The target is a PilZ domain-containing protein from Oricola.

Target sequence: MDQRSATRHDARMFIKIRNGTYDQGAMVVDISRTGMGVEMHDTRNMRIGDRVEVHSEKLGFLNGQIRWVRGNRLGILFDMNSNNAAKIAGFFKYYHR

Starting minibinder sequence: SYFEKLSKKEKNNVKFPLNLGFKRDVPLEEFIIGVRLIVKDKKIAKEVIKEVRKEYEKRKKKQ

Backbone model:
């Protein structure tokens, strides 16, 4: 249950994150079925609880919420809805290691 | 270089993630994806991709 949903996979893919009026290029460093850790240049306008859009060629367009910020990295929890679940399942089906 | 022709916003959003990509040794495909996500002007994006390819090949030769 908890281990399966929290299993993290290393990643090295570019995405764009939009937070309100700010969009910023970022690199996904790890990903699970429930969220991702990303690295970016500037996290000063990224606050825990902020709702963000993730734009990814491989994952598609996802919504989520910032759950932690540490230096130039942040964690995003995906919104739990059927559209996001389908996109995430598709990603792991075709890009799973 | 075509990096200097980018808008200030695009320049900030492209330059630093590309540097991360080289630092993390990502495949060339990911650099191309990154530029297309960030650089909206297709003509400029194409030229920036050419510059990224050259830099990628240069670093591969030094390995």
């Amino acid at each position: 249950m908890d281990q399966r949903s929290a299993t993290r996979h290393d990643a090295r893919m570019f995405i764009k994150i939009r937070n309100g009026t700010y969009d910023q290029g970022a690199m996904v460093v790890d990903i699970s079925r429930t969220g991702m850790g990303v690295e970016m240049h500037d996290t000063r306008n990224m606050r825990i609880g902020d709702r963000v859009e993730v734009h990814s060629e491989k994952l598609g367009f996802l919504n989520g919420q910032i759950r932690w910020v540490r230096g130039n990295r942040l964690g995003i929890l995906f919104d739990m809805n059927s559209n996001n679940a389908a996109k995430i399942a598709g990603f792991f089906k075709y890009y799973h290691r | 270089s075509y990096f200097e022709k980018l808008s200030k916003k695009e320049k900030n959003n492209v330059k630093f993630p590309l540097n991360l990509g080289f630092k993390r040794d990502v495949p060339l495909e990911e650099f191309i994806i990154g530029v297309r996500l960030i650089v909206k002007d297709k003509k400029i994006a194409k030229e920036v991709i050419k510059e990224v390819r050259k830099e990628y090949e240069k670093r591969k030769k030094k390995q």

All structures and binding effects described here are computed, not measured.

The first design changes binder Arg24 to Trp, and the variant is predicted to bind tighter than the starting sequence. In helix 1, the arginine lies against target Met27 and forms a salt bridge with Glu39, but it also sits near the like charge of target Arg73. Tryptophan rests against target Arg12 instead, and binder Asp25 loses its backbone hydrogen bond to that residue. Relief of charge repulsion, together with a broad ring against Arg12, may outweigh the losses in this setting. The variant becomes the working design.

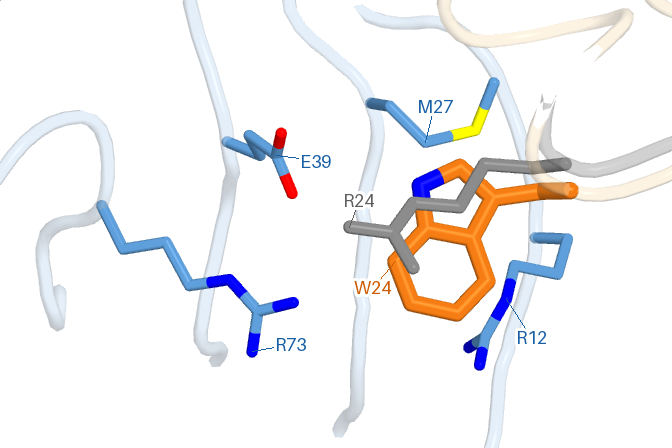
Arg24 to Trp, with the old side chain in gray, the new one in orange, and target Arg12, Met27, Glu39 and Arg73 in blue. In every panel, a dashed line is a polar contact in that particular model; the description keeps to bonds found in a majority of the models.

Per the model, changing Leu37 to Asn in binder helix 2 probably lowers affinity. Leucine makes a nonpolar contact with Ile15 on a target strand, whereas asparagine touches target Lys16 instead. A small polar amide is a poor partner for isoleucine, which plausibly explains the decline. Leu37 stays.

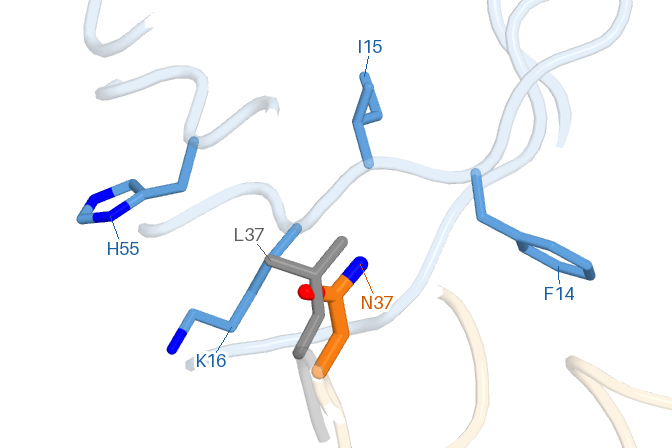
Leu37 to Asn, near target Phe14, Ile15, Lys16 and His55.

With Glu30 to Ile, the binder is expected to hold the target less firmly. This helix 2 glutamate lies against target Met13 and Phe14, hydrogen bonds to the Phe14 backbone and pairs with Lys58. Isoleucine can make neither polar interaction. The binder adopts a different pose, placing residue 30 among target Ala26, Met27, Glu39, Met40 and His41. Glutamate, which may help set the binder's orientation, is retained.

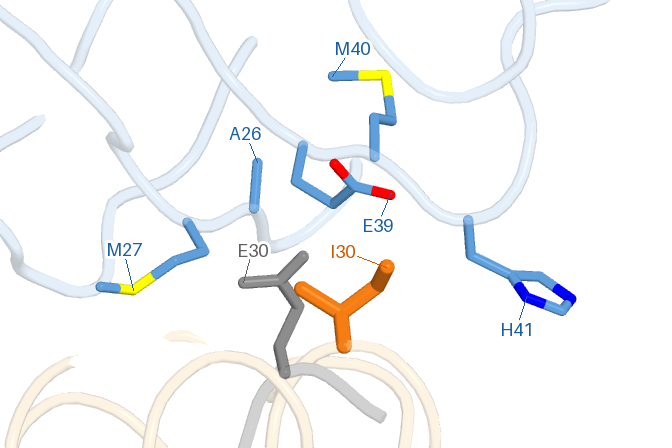
Glu30 to Ile, with the old binder laid onto the new pose, beside target Ala26, Met27, Glu39, Met40 and His41.

Changing Phe16 to Trp in helix 1 leaves predicted target engagement comparable to that of the working design. Phenylalanine touches target Met40 and His41, while the larger ring keeps only His41. Elsewhere, binder Trp24 gains contacts with target Met27, Glu39 and Arg73, and binder Glu30 no longer rests against target Phe14. These shifts may offset one another, and the substitution is not adopted.

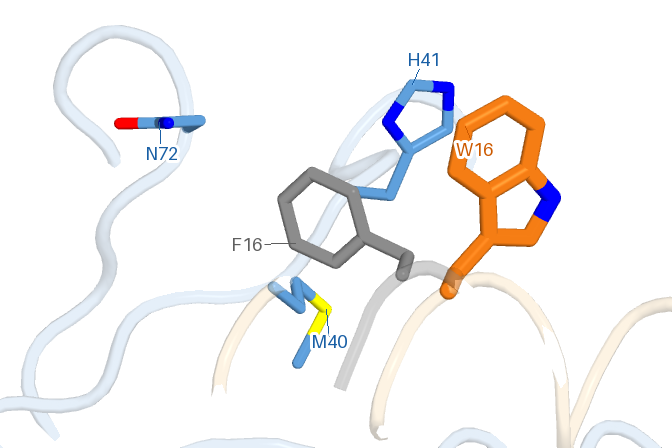
Phe16 to Trp, near target Met40, His41 and Asn72.

The Leu37 to Trp variant is predicted to bind far more weakly than the working design. The model cannot place this binder reliably, so no new contacts can be described. One possibility is that the bulky double ring does not fit where leucine meets target Ile15. The working design is unchanged.

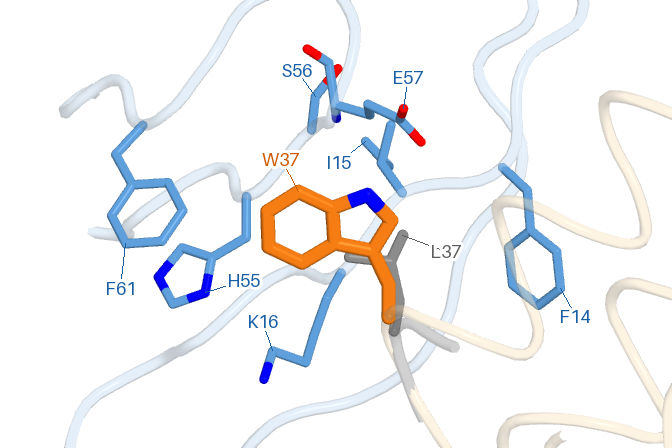
Leu37 to Trp, with target Phe14, Ile15, Lys16, His55, Ser56, Glu57 and Phe61.

According to the model, Asn13 to Glu together with Pro17 to Ala probably boosts affinity greatly. Both positions are in helix 1. Asparagine only grazes target Asp23 and Gln24, whereas glutamate settles against Gln24 and hydrogen bonds to the Gly25 backbone. Alanine keeps proline's contact with target Phe14 but gives up Gly25. Binder Lys9 also gains a salt bridge with target Asp23, and binder Leu37 reaches target Phe14.

Proline lacks the backbone NH that a helix uses for hydrogen bonding, so alanine may give a more regular helix while glutamate fastens it to the target strand. Neither substitution is tested alone, so the gain belongs to the pair. Both are carried forward.

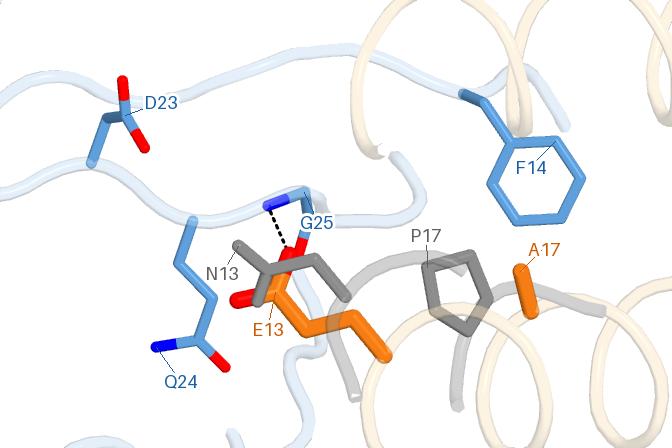
Asn13 to Glu and Pro17 to Ala, facing target Phe14, Asp23, Gln24 and Gly25.

With Leu20 to Val and Trp24 to Arg, the binder holds the target more firmly in the prediction. Leucine touches target Met27 and Glu39, while the shorter valine sits against the nonpolar Phe14 and Met27. Tryptophan's contacts with target Arg12 and Met27 give way to an arginine that lies along Arg12 and Val29 and pairs with Glu39, although it is again close to Arg73. The backbones of binder residues 24 and 25 now hydrogen bond to target Arg12.

This reverses the first substitution, but in different surroundings. Valine may leave arginine more room to approach Glu39, though their contributions cannot be separated. The working design takes both.

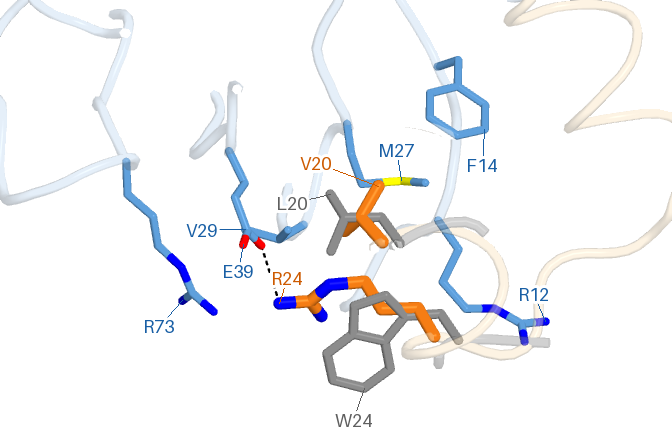
Leu20 to Val and Trp24 to Arg, among target Arg12, Phe14, Met27, Val29, Glu39 and Arg73.

The computed effect of Glu13 to Tyr with Phe31 to Trp is a large drop in target engagement. Tyrosine still touches target Gln24 and Gly25, but its hydrogen bond goes to the backbone of Asp23 in place of Gly25. Either ring at position 31, in helix 2, only brushes target Phe14. Binder Val20 and Glu30 lose their side-chain fit against target Phe14, which suggests that the added bulk unsettles the wider interface. Neither substitution is kept.

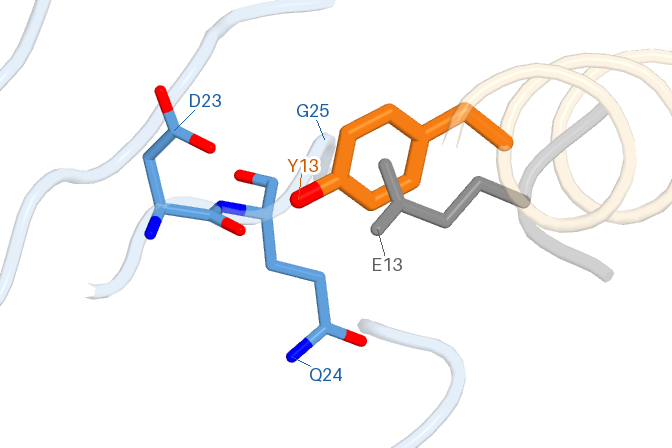
Glu13 to Tyr, beside target Asp23, Gln24 and Gly25.

Against the working design, the Glu30 to Tyr variant is predicted to bind much more weakly. Tyrosine touches target Arg12 and Met13 and hydrogen bonds to Lys58, but it loses the salt bridge and all of glutamate's contact with Phe14. As with isoleucine, the missing hydrogen bond to the target backbone is a likely part of the cost. Glu30 remains.

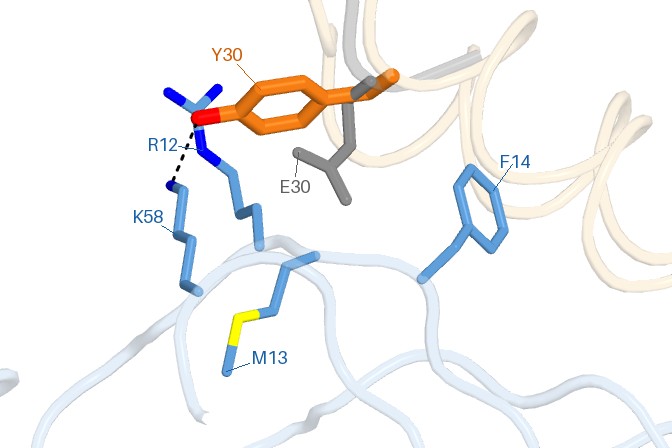
Glu30 to Tyr, near target Arg12, Met13, Phe14 and Lys58.

Per the model, Leu37 to Phe with Lys60 to Leu probably makes little difference to affinity. Phenylalanine preserves leucine's contacts with target Phe14, Ile15 and Lys16 and extends to His55 and Ser56, but the backbone hydrogen bond to Lys16 disappears. Position 60, in helix 3, has no lasting contact with the target in either form. The pair is set aside.

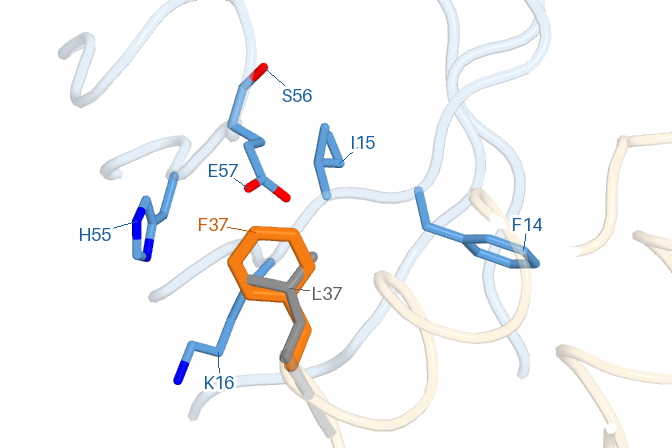
Leu37 to Phe, with target Phe14, Ile15, Lys16, His55, Ser56 and Glu57.

With Leu37 to Phe alone, the binder is expected to hold the target about as firmly as before. The ring again reaches target His55 and Ser56 at the expense of the Lys16 hydrogen bond. Binder Glu30 also loses its fit against target Phe14 and its salt bridge with Lys58. The site appears to tolerate phenylalanine, but a wider footprint brings no net gain, so leucine stays.

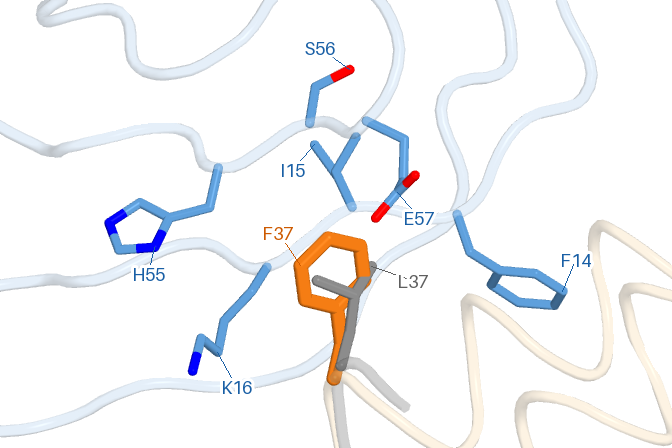
Leu37 to Phe as a single substitution, near target Phe14, Ile15, Lys16, His55, Ser56 and Glu57.

Combining Phe31 to Ile with Leu37 to Phe gives predicted engagement similar to that of the working design. Isoleucine gives up a marginal contact with target Phe14, and the ring at position 37 adds target His55. Binder Phe16 gains target Phe14 and binder Val26 gains target Met27, while binder Arg24 loses its hold on target Arg12 and Glu39. The ring at position 31 seems dispensable here, but neither substitution is adopted.

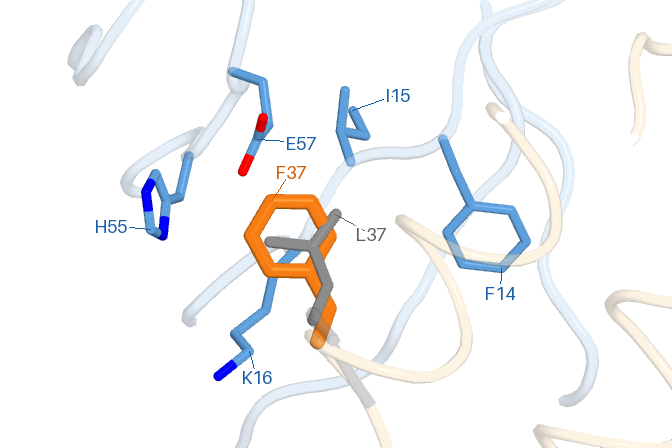
Leu37 to Phe in the design that also carries Ile31, with target Phe14, Ile15, Lys16, His55 and Glu57.

The Ile33 to Met variant is predicted to bind more weakly than the working design. Both side chains rest against Glu57 in a target loop, so the direct contact does not explain the result. Binder Leu37 gains target His55, but binder Lys9 comes near the like charge of target Lys16. That repulsion, or methionine's greater flexibility, could contribute. Ile33 is retained in helix 2.

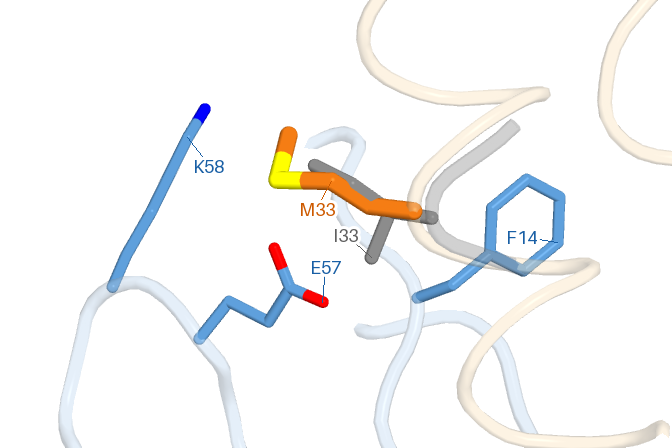
Ile33 to Met, near target Phe14, Glu57 and Lys58.

In the model, Asn12 to Tyr with Glu30 to Gln probably reduces affinity. Position 12, in helix 1, touches target His41 with either side chain. Glutamine keeps glutamate's contacts with target Met13 and Phe14, including the backbone hydrogen bond, but cannot form a salt bridge with Lys58. The lost charge is a plausible cause, although tyrosine may share the cost and the bridge lapses without penalty in the Phe37 variant. Both substitutions are dropped.

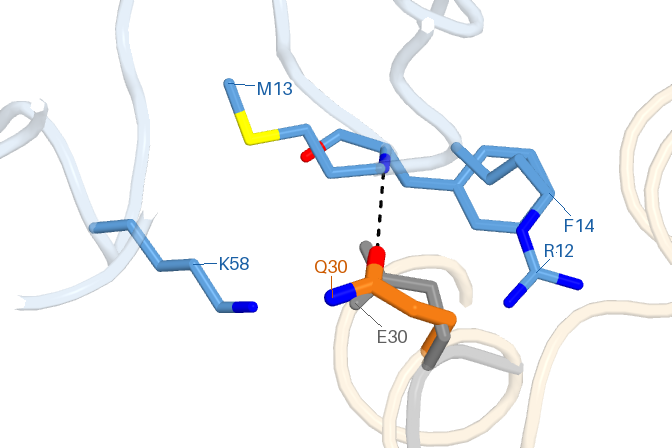
Glu30 to Gln, beside target Arg12, Met13, Phe14 and Lys58.

With Val26 to Ile and Leu37 to Ala, the binder's predicted hold on the target loosens. In the loop after helix 1, isoleucine makes fuller contact with target Arg12, Phe14 and Met27 than valine does. Alanine, however, scarcely reaches target Ile15 and Lys16, and loses Phe14 and the backbone hydrogen bond. An underfilled site at position 37 would agree with the asparagine result, though this pair does not isolate it. The working design stands.

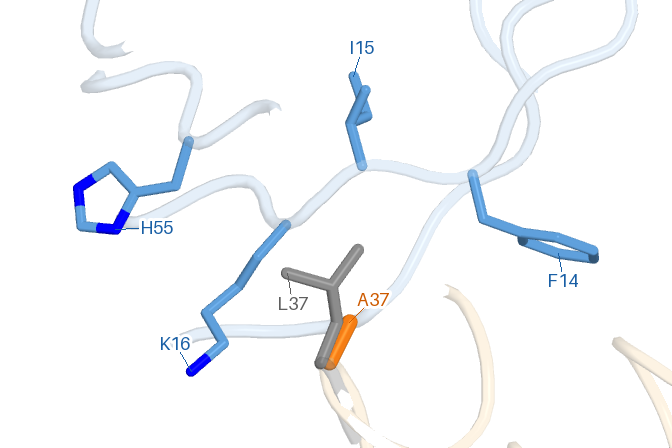
Leu37 to Ala, facing target Phe14, Ile15, Lys16 and His55.

The computed effect of Val20 to Lys with Lys40 to Arg is little change in engagement. Lysine at position 20 keeps target Met27 and trades Phe14 for a salt bridge with Glu39. In the loop after helix 2, Arg40 turns a glancing contact with target Asp23 into another salt bridge. Such charge pairs must compete with water and may only just repay the lost nonpolar contact. Neither substitution is carried forward.

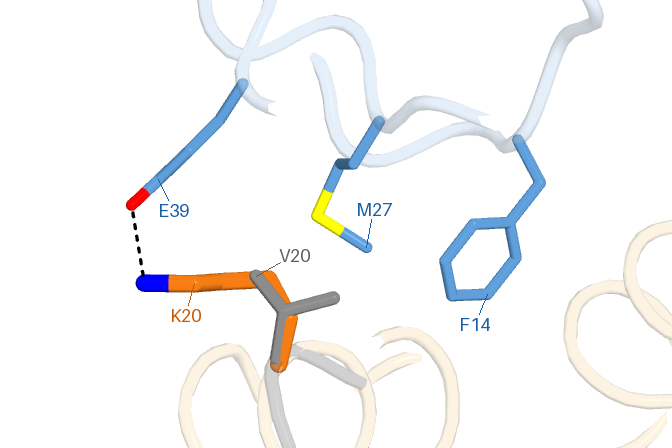
Val20 to Lys, near target Phe14, Met27 and Glu39.

A variant with Arg24 to Tyr and Val26 to Phe is predicted to bind more weakly than the working design. Tyrosine keeps target Val29 and the backbone hydrogen bond to Arg12, but replaces the Glu39 salt bridge with a neutral hydrogen bond. Phenylalanine spreads over target Arg12, Met13, Phe14 and Met27, while binder Val20 shifts from target Phe14 to Glu39. Since tryptophan is accepted at position 24 earlier, a ring there need not be harmful, and crowding by the paired rings is a possible explanation. Arg24 and Val26 stay.

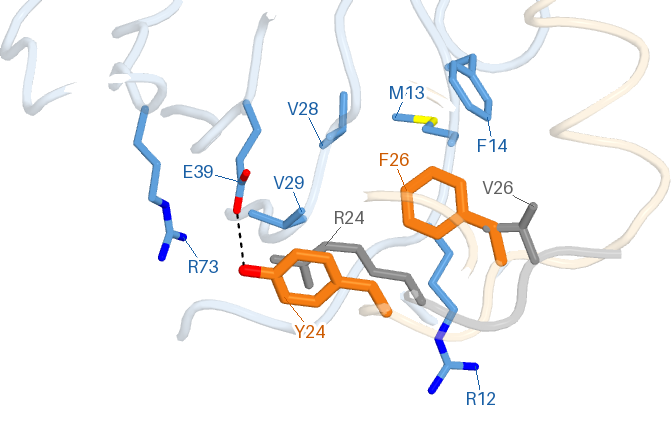
Arg24 to Tyr and Val26 to Phe, among target Arg12, Met13, Phe14, Val28, Val29, Glu39 and Arg73.

Per the model, Phe16 to Ile with Ile38 to Val probably leaves affinity about the same. Isoleucine at position 16 keeps target His41 but loses Glu39 and Met40. Position 38, in helix 2, only skims target Gly25 with either residue. Binder Arg36 gains a salt bridge with target Glu57, perhaps offsetting contacts lost at binder Asn12 and Arg24. The pair is not adopted.

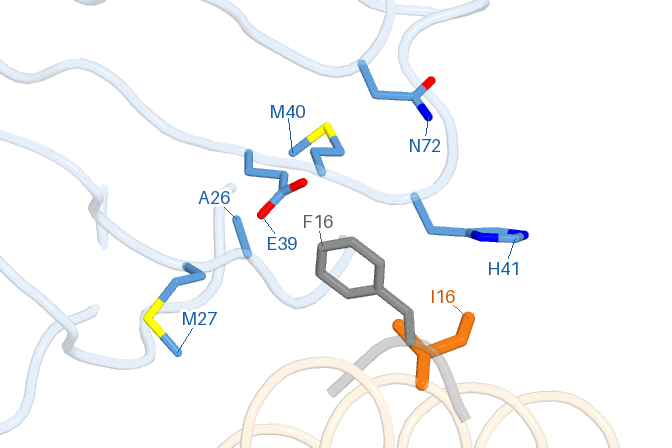
Phe16 to Ile, with target Ala26, Met27, Glu39, Met40, His41 and Asn72.

The best design overall carries Asn13 to Glu, Pro17 to Ala and Leu20 to Val, with the original arginine restored at position 24. Its interface is modelled with confidence, and it is predicted to bind far better than the starting sequence.

Final sequence: SYFEKLSKKEKNEVKFALNVGFKRDVPLEEFIIGVRLIVKDKKIAKEVIKEVRKEYEKRKKKQ

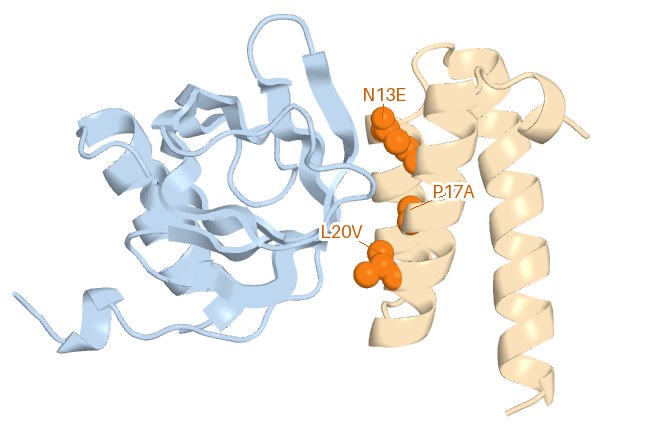
The final complex, with the target in pale blue, the binder in pale orange, and side chains that differ from the start as orange spheres.

The predictions favor a binder that surrounds target Phe14 with modest nonpolar side chains and hydrogen bonds to the nearby backbone. In helix 1, this means Glu13 at target Gly25, Ala17 against Phe14, and Val20 between Phe14 and Met27. Binder Lys9 pairs with target Asp23, while binder Arg24, alongside Val20, engages target Arg12 and Glu39. Position 16 meets target His41 and tolerates several hydrophobic shapes.

In helix 2, the predictions favor glutamate at position 30, which reaches both the target's Phe14 backbone and Lys58, and isoleucine at position 33, against Glu57. Position 37 calls for a hydrophobic residue the size of leucine or phenylalanine over target Ile15.

They argue against replacing Glu30, putting methionine at position 33, or giving position 37 a small, polar or very bulky side chain. New aromatic residues paired at positions 13 and 31, or at 24 and 26, are also disfavored. Extra contacts and salt bridges bring little predicted benefit when they come at the expense of the existing fit around target Phe14.